The target is a putative PIN-family toxin component of a toxin-antitoxin system, from an unclassified Planctomycetota bacterium. The sequence used may be a single domain of the protein.

Target sequence: MGSKVVLDTNVFVSALGWKGASRTIFYKCIEGNLKLFLSMEIFHEIKRVLNYPKLKFSQIEIDEFLDQILEVGCLIENAVKIGIIKDDPSDNKFLECAVTVGADYIISRDIHILKIKEFEGIKIVSPELFVRES

The site lies mainly on two target helices and mixes nonpolar side chains with charged ones. A 64-residue minibinder faces it with two helices of its own.

Starting binder: MISESEESEEERRERRRILIMLKAVIRFLKAVEENPEEVDPEEAEHMGRFAKAIIEYLERRARQ

The predicted pose of the binder on its target:
Amino acid sequence: MGSKVVLDTNVFVSALGWKGASRTIFYKCIEGNLKLFLSMEIFHEIKRVLNYPKLKFSQIEIDEFLDQILEVGCLIENAVKIGIIKDDPSDNKFLECAVTVGADYIISRDIHILKIKEFEGIKIVSPELFVRES
Amino acid sequence: MISESEESEEERRERRRILIMLKAVIRFLKAVEENPEEVDPEEAEHMGRFAKAIIEYLERRARQ
Repeated sequence: MGSKVVLDTNVFVSALGWKGASRTIFYKCIEGNLKLFLSMEIFHEIKRVLNYPKLKFSQIEIDEFLDQILEVGCLIENAVKIGIIKDDPSDNKFLECAVTVGADYIISRDIHILKIKEFEGIKIVSPELFVRES
Repeated sequence: MISESEESEEERRERRRILIMLKAVIRFLKAVEENPEEVDPEEAEHMGRFAKAIIEYLERRARQ
């Protein structure tokens, strides 16, 4: 059975733009080896960040990738509110999604999320660590 | 004739995942053409599995 995962926004951005661990993780989601979950709040942030002009993705690339995310991932509605991340409160949405679905992992590059290490049985790891140990 | 609305939702999802895999393979092959010495072996293994899944899907549909 595939592990349930939640990815932070920058993991999606890295998967689109560059080869490496984040892209490998998204391929595993496409294959069904990982079960990808996201909330609408997370999806909206992905769309916003992908459209940052400095990233220079074309609109065709962005639109296709967003469609892929919605097809591959399971879009859920959060059942809980979590406020333990004070430094950047918007990051609590990843914990909320992960707790709601009973995720096995949150995969992130964000130090505010990574420093938690584990929350309610959910392991929080970098993409590189995840690929190395999985 | 052509079934415009009779494809099940599960069949539609499968077809869309196959299309995602095909687009990933095409992107990978373009990257290989541009920088053949920089091929990531792990990425190539994923592309091989995608190609196999695509072929199996097409063969199954050809029998129908």

All structures and binding outcomes here come from computer prediction, not from measurement. Each variant is compared with its parent, the best design so far, and mutated residues always belong to the binder.

The first variant combines Arg16→Gln and Arg27→Tyr, both on the binder's first helix. Arg16 packs against the target's Glu71 and forms a salt bridge with it, while Arg27 sits near a like charge, the target's Arg23. The pair seems to hurt predicted binding. Gln16 keeps the packing but loses the bridge, and Tyr27 finds no steady partner. Losing the charge pair may cost more than easing the repulsion gains.

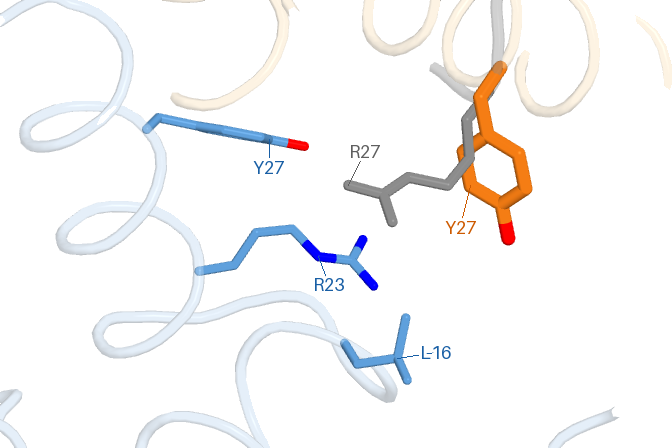
Arg27→Tyr near the target's Leu16, Arg23 and Tyr27, with the old side chain gray, the new one orange and target residues blue. These views use one predicted model apiece and draw its polar contacts as dashes; the description keeps to bonds found in a majority of the models.

Next come Ile20→Asp and Met47→Trp. Ile20, on the first helix, packs against the target's Ile30, Gln68 and Glu71, and Met47, on the second, against the target's Tyr27. Following these mutations, predicted binding is greatly reduced, and the binder has no reliable placement. A carboxylate pressed between a nonpolar side chain and another acid is a likely problem, though the bulky tryptophan may contribute.

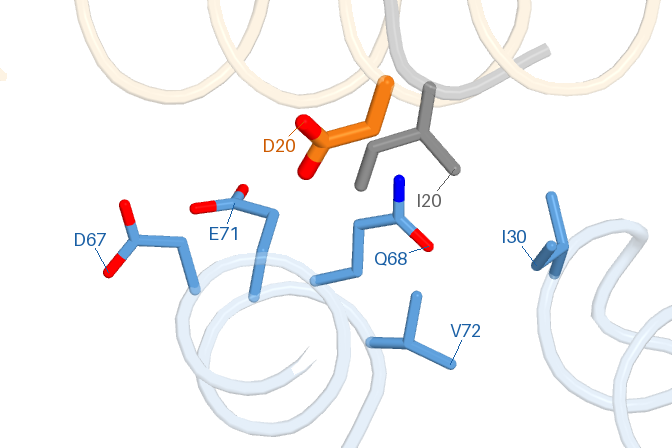
Ile20→Asp laid onto the parent's pose, by the target's Ile30, Gln68 and Glu71.

Ile20→Val, made alone, trims one carbon from that same packing residue. The result is a loss of predicted affinity. Val20 keeps all three partners and adds the target's Val72, while the binder's Arg17 now packs on the target's Ile30. These contacts do not explain the loss, but the smaller side chain may fill the space less well.

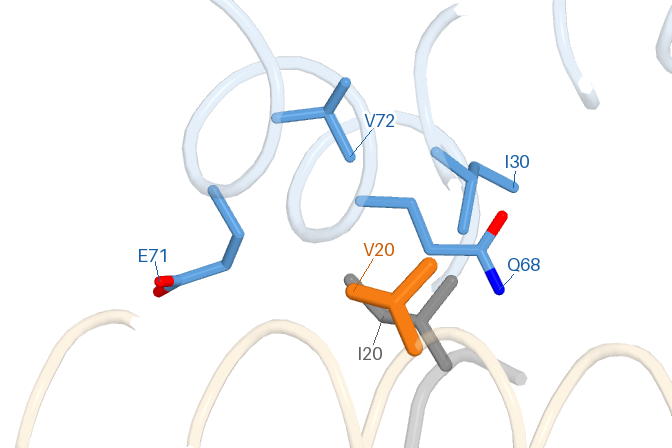
Ile20→Val with the target's Ile30, Gln68, Glu71 and Val72.

Arg17→Tyr and Phe50→Leu alter one residue on each helix. Arg17 hydrogen-bonds to the target's backbone at Ile30 and Val72, and Phe50 lies against the target's Tyr27, Ile30 and Glu31. With both mutations in place, modelled binding falls sharply, leaving no dependable pose. Tyrosine cannot reproduce arginine's several hydrogen-bond donors, and leucine covers less surface than phenylalanine, so either could be responsible.

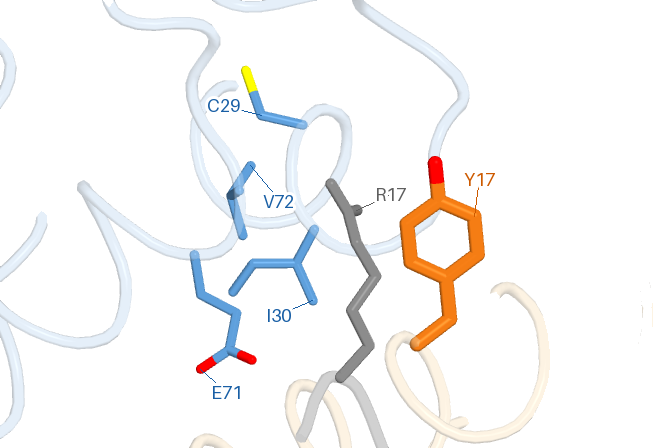
Arg17→Tyr beside the target's Cys29, Ile30, Glu71 and Val72.

Another variant pairs Arg17→Tyr, again replacing that backbone-binding arginine, with Glu42→Asp on the second helix. Glu42 only grazes the target's Thr24 and Val131. This combination seems to hurt predicted binding badly, and again no pose is trustworthy. Suspicion falls on the shared Arg17 mutation, although neither variant tests it alone.

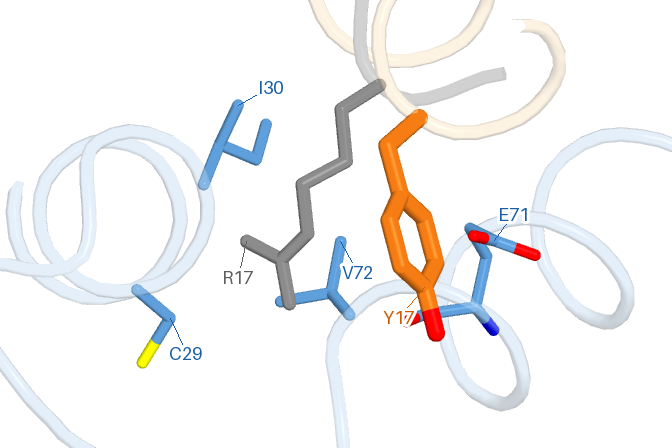
Arg17→Tyr laid onto the parent's pose, near the target's Ile30 and Val72.

Ile20→Leu keeps the size of the residue packed on the target's Ile30, Gln68 and Glu71, but moves its branch point. Following this mutation, computed binding is reduced. Leu20 still meets Gln68 and Glu71 but loses Ile30, which suggests that shape matters here as well as hydrophobicity.

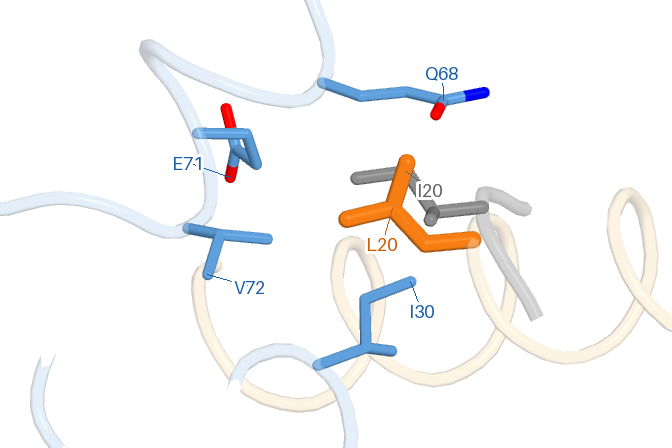
Ile20→Leu with the target's Ile30, Gln68, Glu71 and Val72.

Arg16→Tyr removes the arginine paired with the target's Glu71, and Glu38→Asp shortens a loop residue whose backbone hydrogen-bonds to the target's Lys19. Predicted affinity comes out about equal, and the parent is kept. Tyr16 packs on Glu71 without a salt bridge, while Asp38 keeps the hydrogen bond and adds a bridge to Lys19. One charge pair may make up for the other.

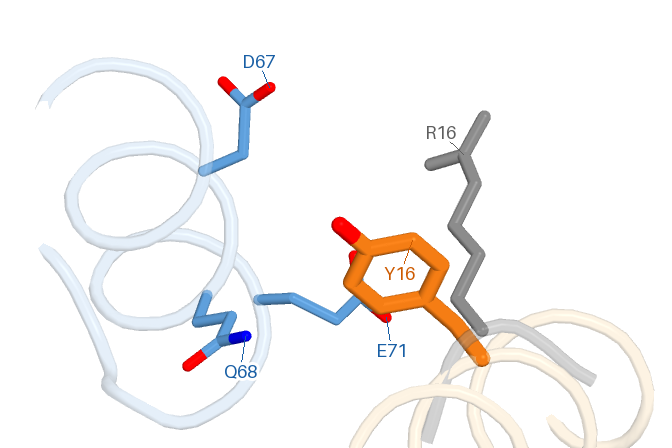
Arg16→Tyr facing the target's Asp67, Gln68 and Glu71.

Ile20→Lys and Arg27→Lys put lysines at the position packed on the target's Ile30, Gln68 and Glu71 and at the one near its Arg23. With these in place, expected binding falls steeply, and the binder does not settle into a clear pose. Position 27 keeps its charge, so the likelier cause is burying a new charge at position 20.

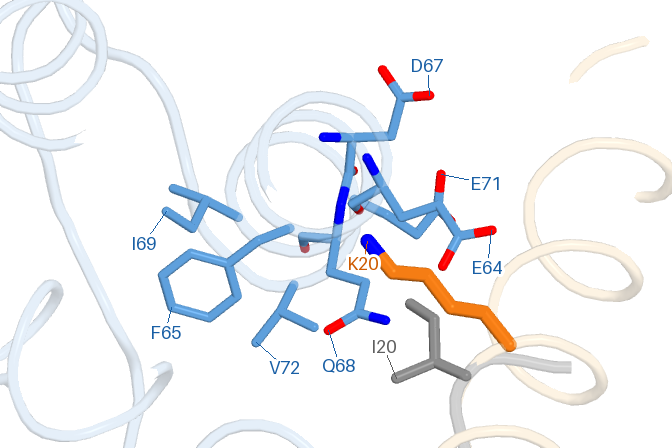
Ile20→Lys laid onto the parent's pose, near the target's Gln68, Glu71 and Val72.

Ile20→Val now returns alongside Ala24→Leu. Ile20 rests on the target's Ile30, Gln68 and Glu71, and Ala24, one helical turn along, just brushes the target's Tyr27. The pair seems to help predicted binding, and this variant becomes the parent. Val20 again adds the target's Val72, while Leu24 lightly touches Tyr27, Ile30 and Gln68. The binder's Arg17 gains packing on the target's Ile30 and Gly32, and its Met21 on Glu31. The binder's Arg27 no longer crowds the target's Arg23, though its His46 loses a hydrogen bond to the target's Glu31.

Because Val20 alone was unfavorable, Leu24 makes the difference in this setting, perhaps by filling space and adjusting how the helix sits. A mutation's value can depend on its neighbors.

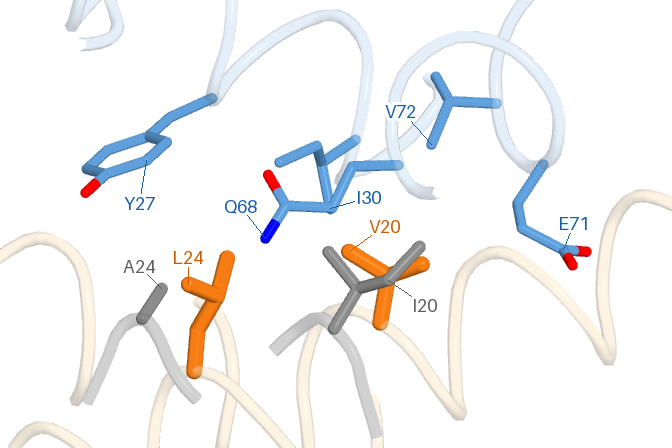
Ile20→Val and Ala24→Leu against the target's Tyr27, Ile30, Gln68, Glu71 and Val72.

Glu42→Gln neutralizes a residue that makes only glancing contact with the target's Thr24. Following this mutation, predicted binding is strongly reduced. Gln42 touches Thr24 just as lightly, but the binder's Asp40 loses a salt bridge to the target's Lys19. The local contacts do not account for so large a drop, and the negative charge may help indirectly.

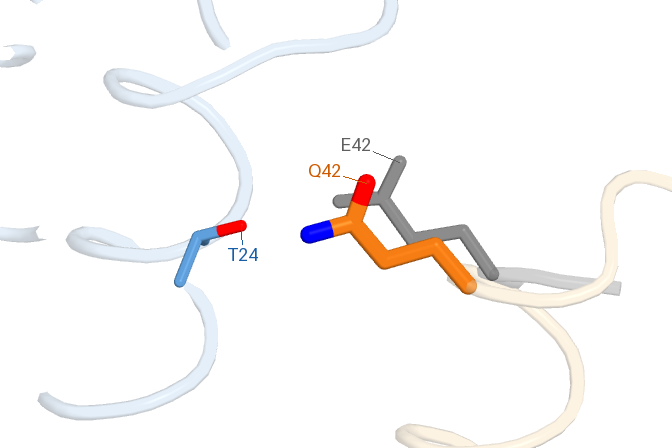
Glu42→Gln beside the target's Thr24.

Leu24→Thr puts a smaller, polar residue where leucine skims the target's Tyr27, Ile30 and Gln68. This brings a large loss of predicted affinity. Thr24 packs on Tyr27, but the binder shifts, breaking the contacts from its Arg17, Met21 and Asp40 to the target's Gly32, Glu31 and Lys19, respectively. Leucine's bulk may be what holds the helix in position.

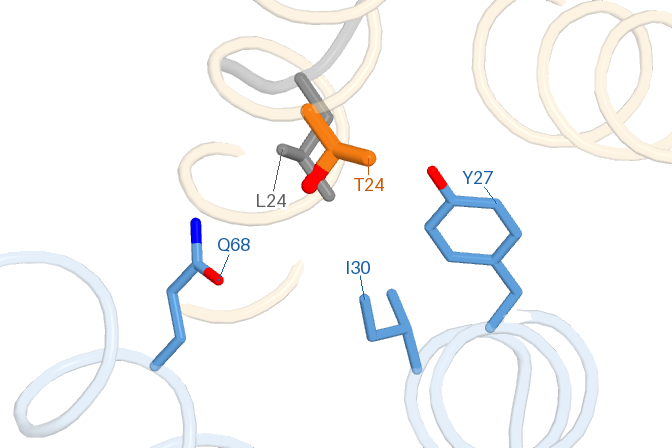
Leu24→Thr with the target's Tyr27, Ile30 and Gln68.

Leu24→Ile reshapes that lightly touching residue, while Arg49→Met replaces a second-helix arginine that forms a salt bridge with the target's Glu31. With both in place, modelled binding falls. Ile24 packs only on the target's Gln68, Met49 hardly reaches Glu31, and the binder's His46 loses its packing on the target's Thr24. The missing bridge and the altered shape are both plausible causes.

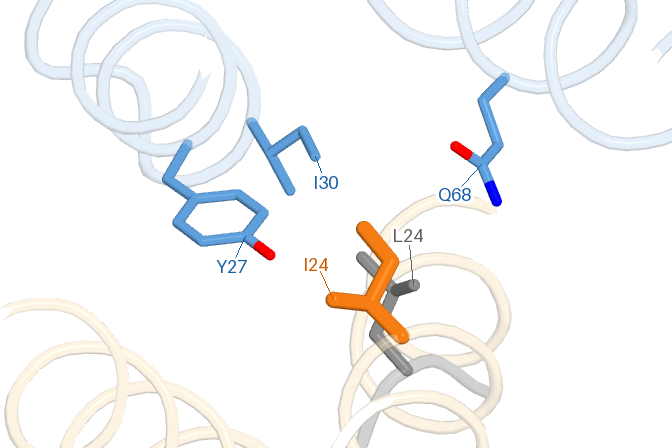
Leu24→Ile with the target's Tyr27, Ile30 and Gln68.

Val20→Glu introduces an acid where valine contacts the target's Ile30, Gln68, Glu71 and Val72. It seems to hurt predicted binding severely, and no convincing pose remains. This single mutation supports what the aspartate and lysine variants suggested: a charge fits poorly here, probably because it must shed water to sit against nonpolar side chains.

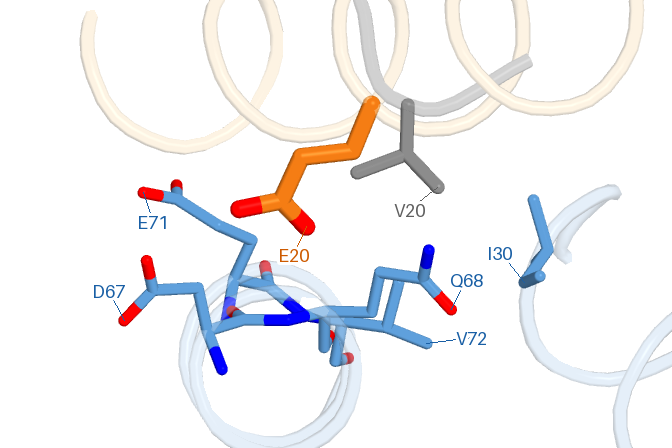
Val20→Glu laid onto the parent's pose, by the target's Ile30, Gln68, Glu71 and Val72.

Glu43→Gln changes a second-helix residue that forms a salt bridge with the target's Arg23 and both packs against and hydrogen-bonds to the target's Tyr27. Following this mutation, computed binding is much reduced, and the binder's placement becomes uncertain. Glutamine has nearly the same shape and can still hydrogen-bond, so the charge is probably what matters.

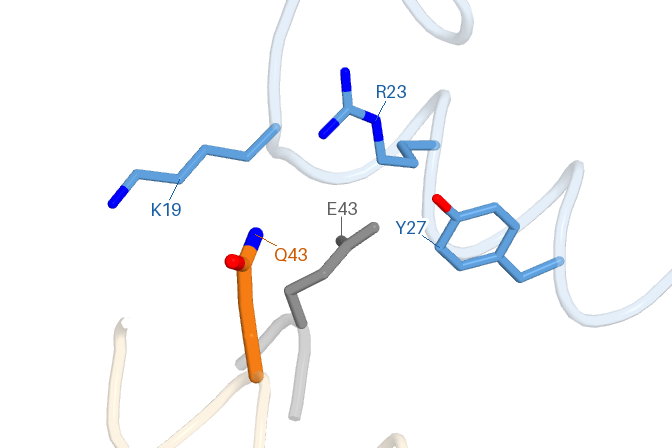
Glu43→Gln laid onto the parent's pose, near the target's Lys19, Arg23 and Tyr27.

Asp40→Ser replaces the loop residue paired with the target's Lys19, and Phe50→Ile replaces the ring lying on the target's Tyr27, Ile30 and Glu31. Together they give a heavy loss of predicted affinity. Ser40 scarcely touches Lys19, and Ile50 keeps only Glu31. The binder's Arg17 and Val20 also stop packing on Ile30, and Arg17 on the target's Gly32. New contacts with the target's Cys29, Tyr27 and Thr24 apparently cannot offset the lost salt bridge and nonpolar coverage.

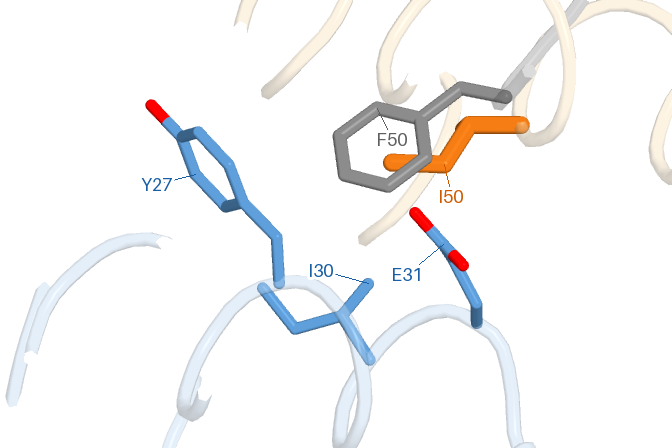
Phe50→Ile with the target's Tyr27, Ile30 and Glu31.

Arg13→Trp changes a first-helix residue that hydrogen-bonds to the target's backbone at Val72 and Gly73 and packs on its Cys74. With tryptophan in place, predicted binding rises substantially, and this variant becomes the parent. Trp13 keeps a hydrogen bond to the Val72 backbone and packs on the target's Gly32 and Lys35, while the binder's Arg17 gains a hydrogen bond to the target's backbone at Glu31. Tryptophan likely suits this spot because its flat ring can lie over a glycine and along a lysine's carbon chain while still donating a hydrogen bond.

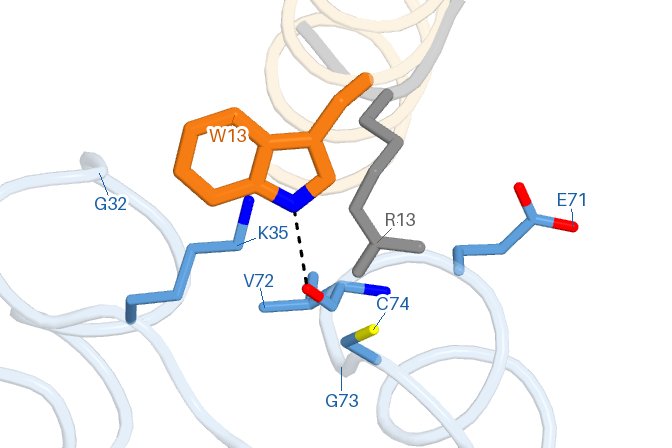
Arg13→Trp among the target's Gly32, Lys35, Val72, Gly73 and Cys74.

Ser3→Pro alters a residue near the N-terminus with no lasting target contact, and His46→Val a second-helix residue packed on the target's Thr24 and Tyr27. The pair seems not to matter much for predicted binding, so the parent stays. Pro3 has no steady partner either, Val46 keeps only Tyr27, and the binder's Met47 loses its contact with that ring. These lost contacts may contribute little.

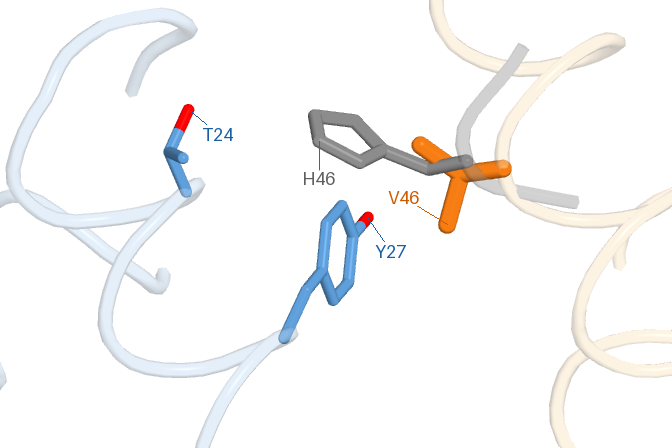
His46→Val with the target's Thr24 and Tyr27.

His46→Tyr enlarges the residue against the target's Thr24 and Tyr27, while Phe50→Asp puts an acid in place of the ring on its Tyr27, Ile30 and Glu31. Following these mutations, expected binding is drastically reduced, with no credible pose. Aspartate would strip away nonpolar packing and bring a like charge near Glu31, though crowding by Tyr46 cannot be excluded.

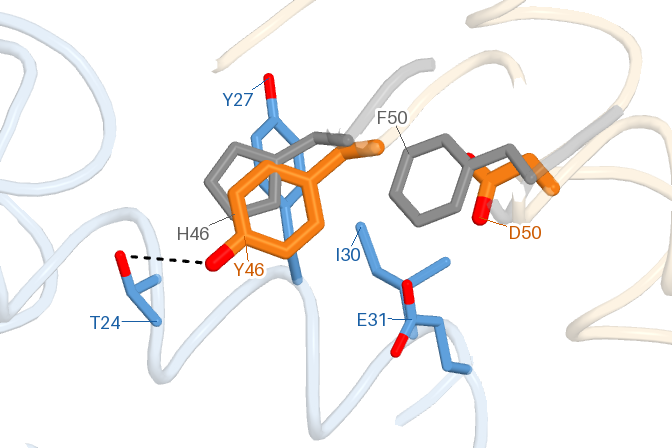
His46→Tyr and Phe50→Asp by the target's Thr24, Tyr27, Ile30 and Glu31.

The best design overall carries Arg13→Trp, Ile20→Val and Ala24→Leu. It is predicted to bind far better than the starting design, with a confidently modelled interface in which the binder's Arg27 forms a salt bridge with the target's Glu64.

Final binder: MISESEESEEERWERRRILVMLKLVIRFLKAVEENPEEVDPEEAEHMGRFAKAIIEYLERRARQ

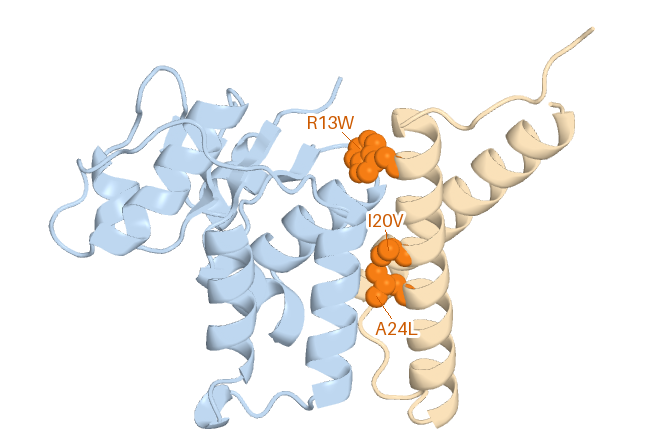
The final complex, with the target pale blue, the binder pale orange and side chains that differ from the start as orange spheres.

For this target, the predictions favor a nonpolar center around its Ile30 and Tyr27. On the binder, that means a branched, uncharged residue at position 20, with valine working when leucine occupies position 24, supported by Met21 and Phe50. At one end, they favor tryptophan at position 13 against the target's Gly32 and Lys35, with the binder's Arg17 hydrogen-bonding to the nearby target backbone. The evidence for Arg17 and Phe50 is less direct, since each was changed only alongside another residue.

Around that center, the predictions favor complementary charges, most clearly the binder's Glu43 against the target's Arg23. The binder's Arg49 against the target's Glu31 and an acidic loop residue near the target's Lys19 also appear useful, while binder positions 16 and 46 seem more tolerant. The changes to avoid are a charge at position 20, a small polar residue at 24, loss of the ring at 50, and neutralizing Glu43 or even the lightly touching Glu42.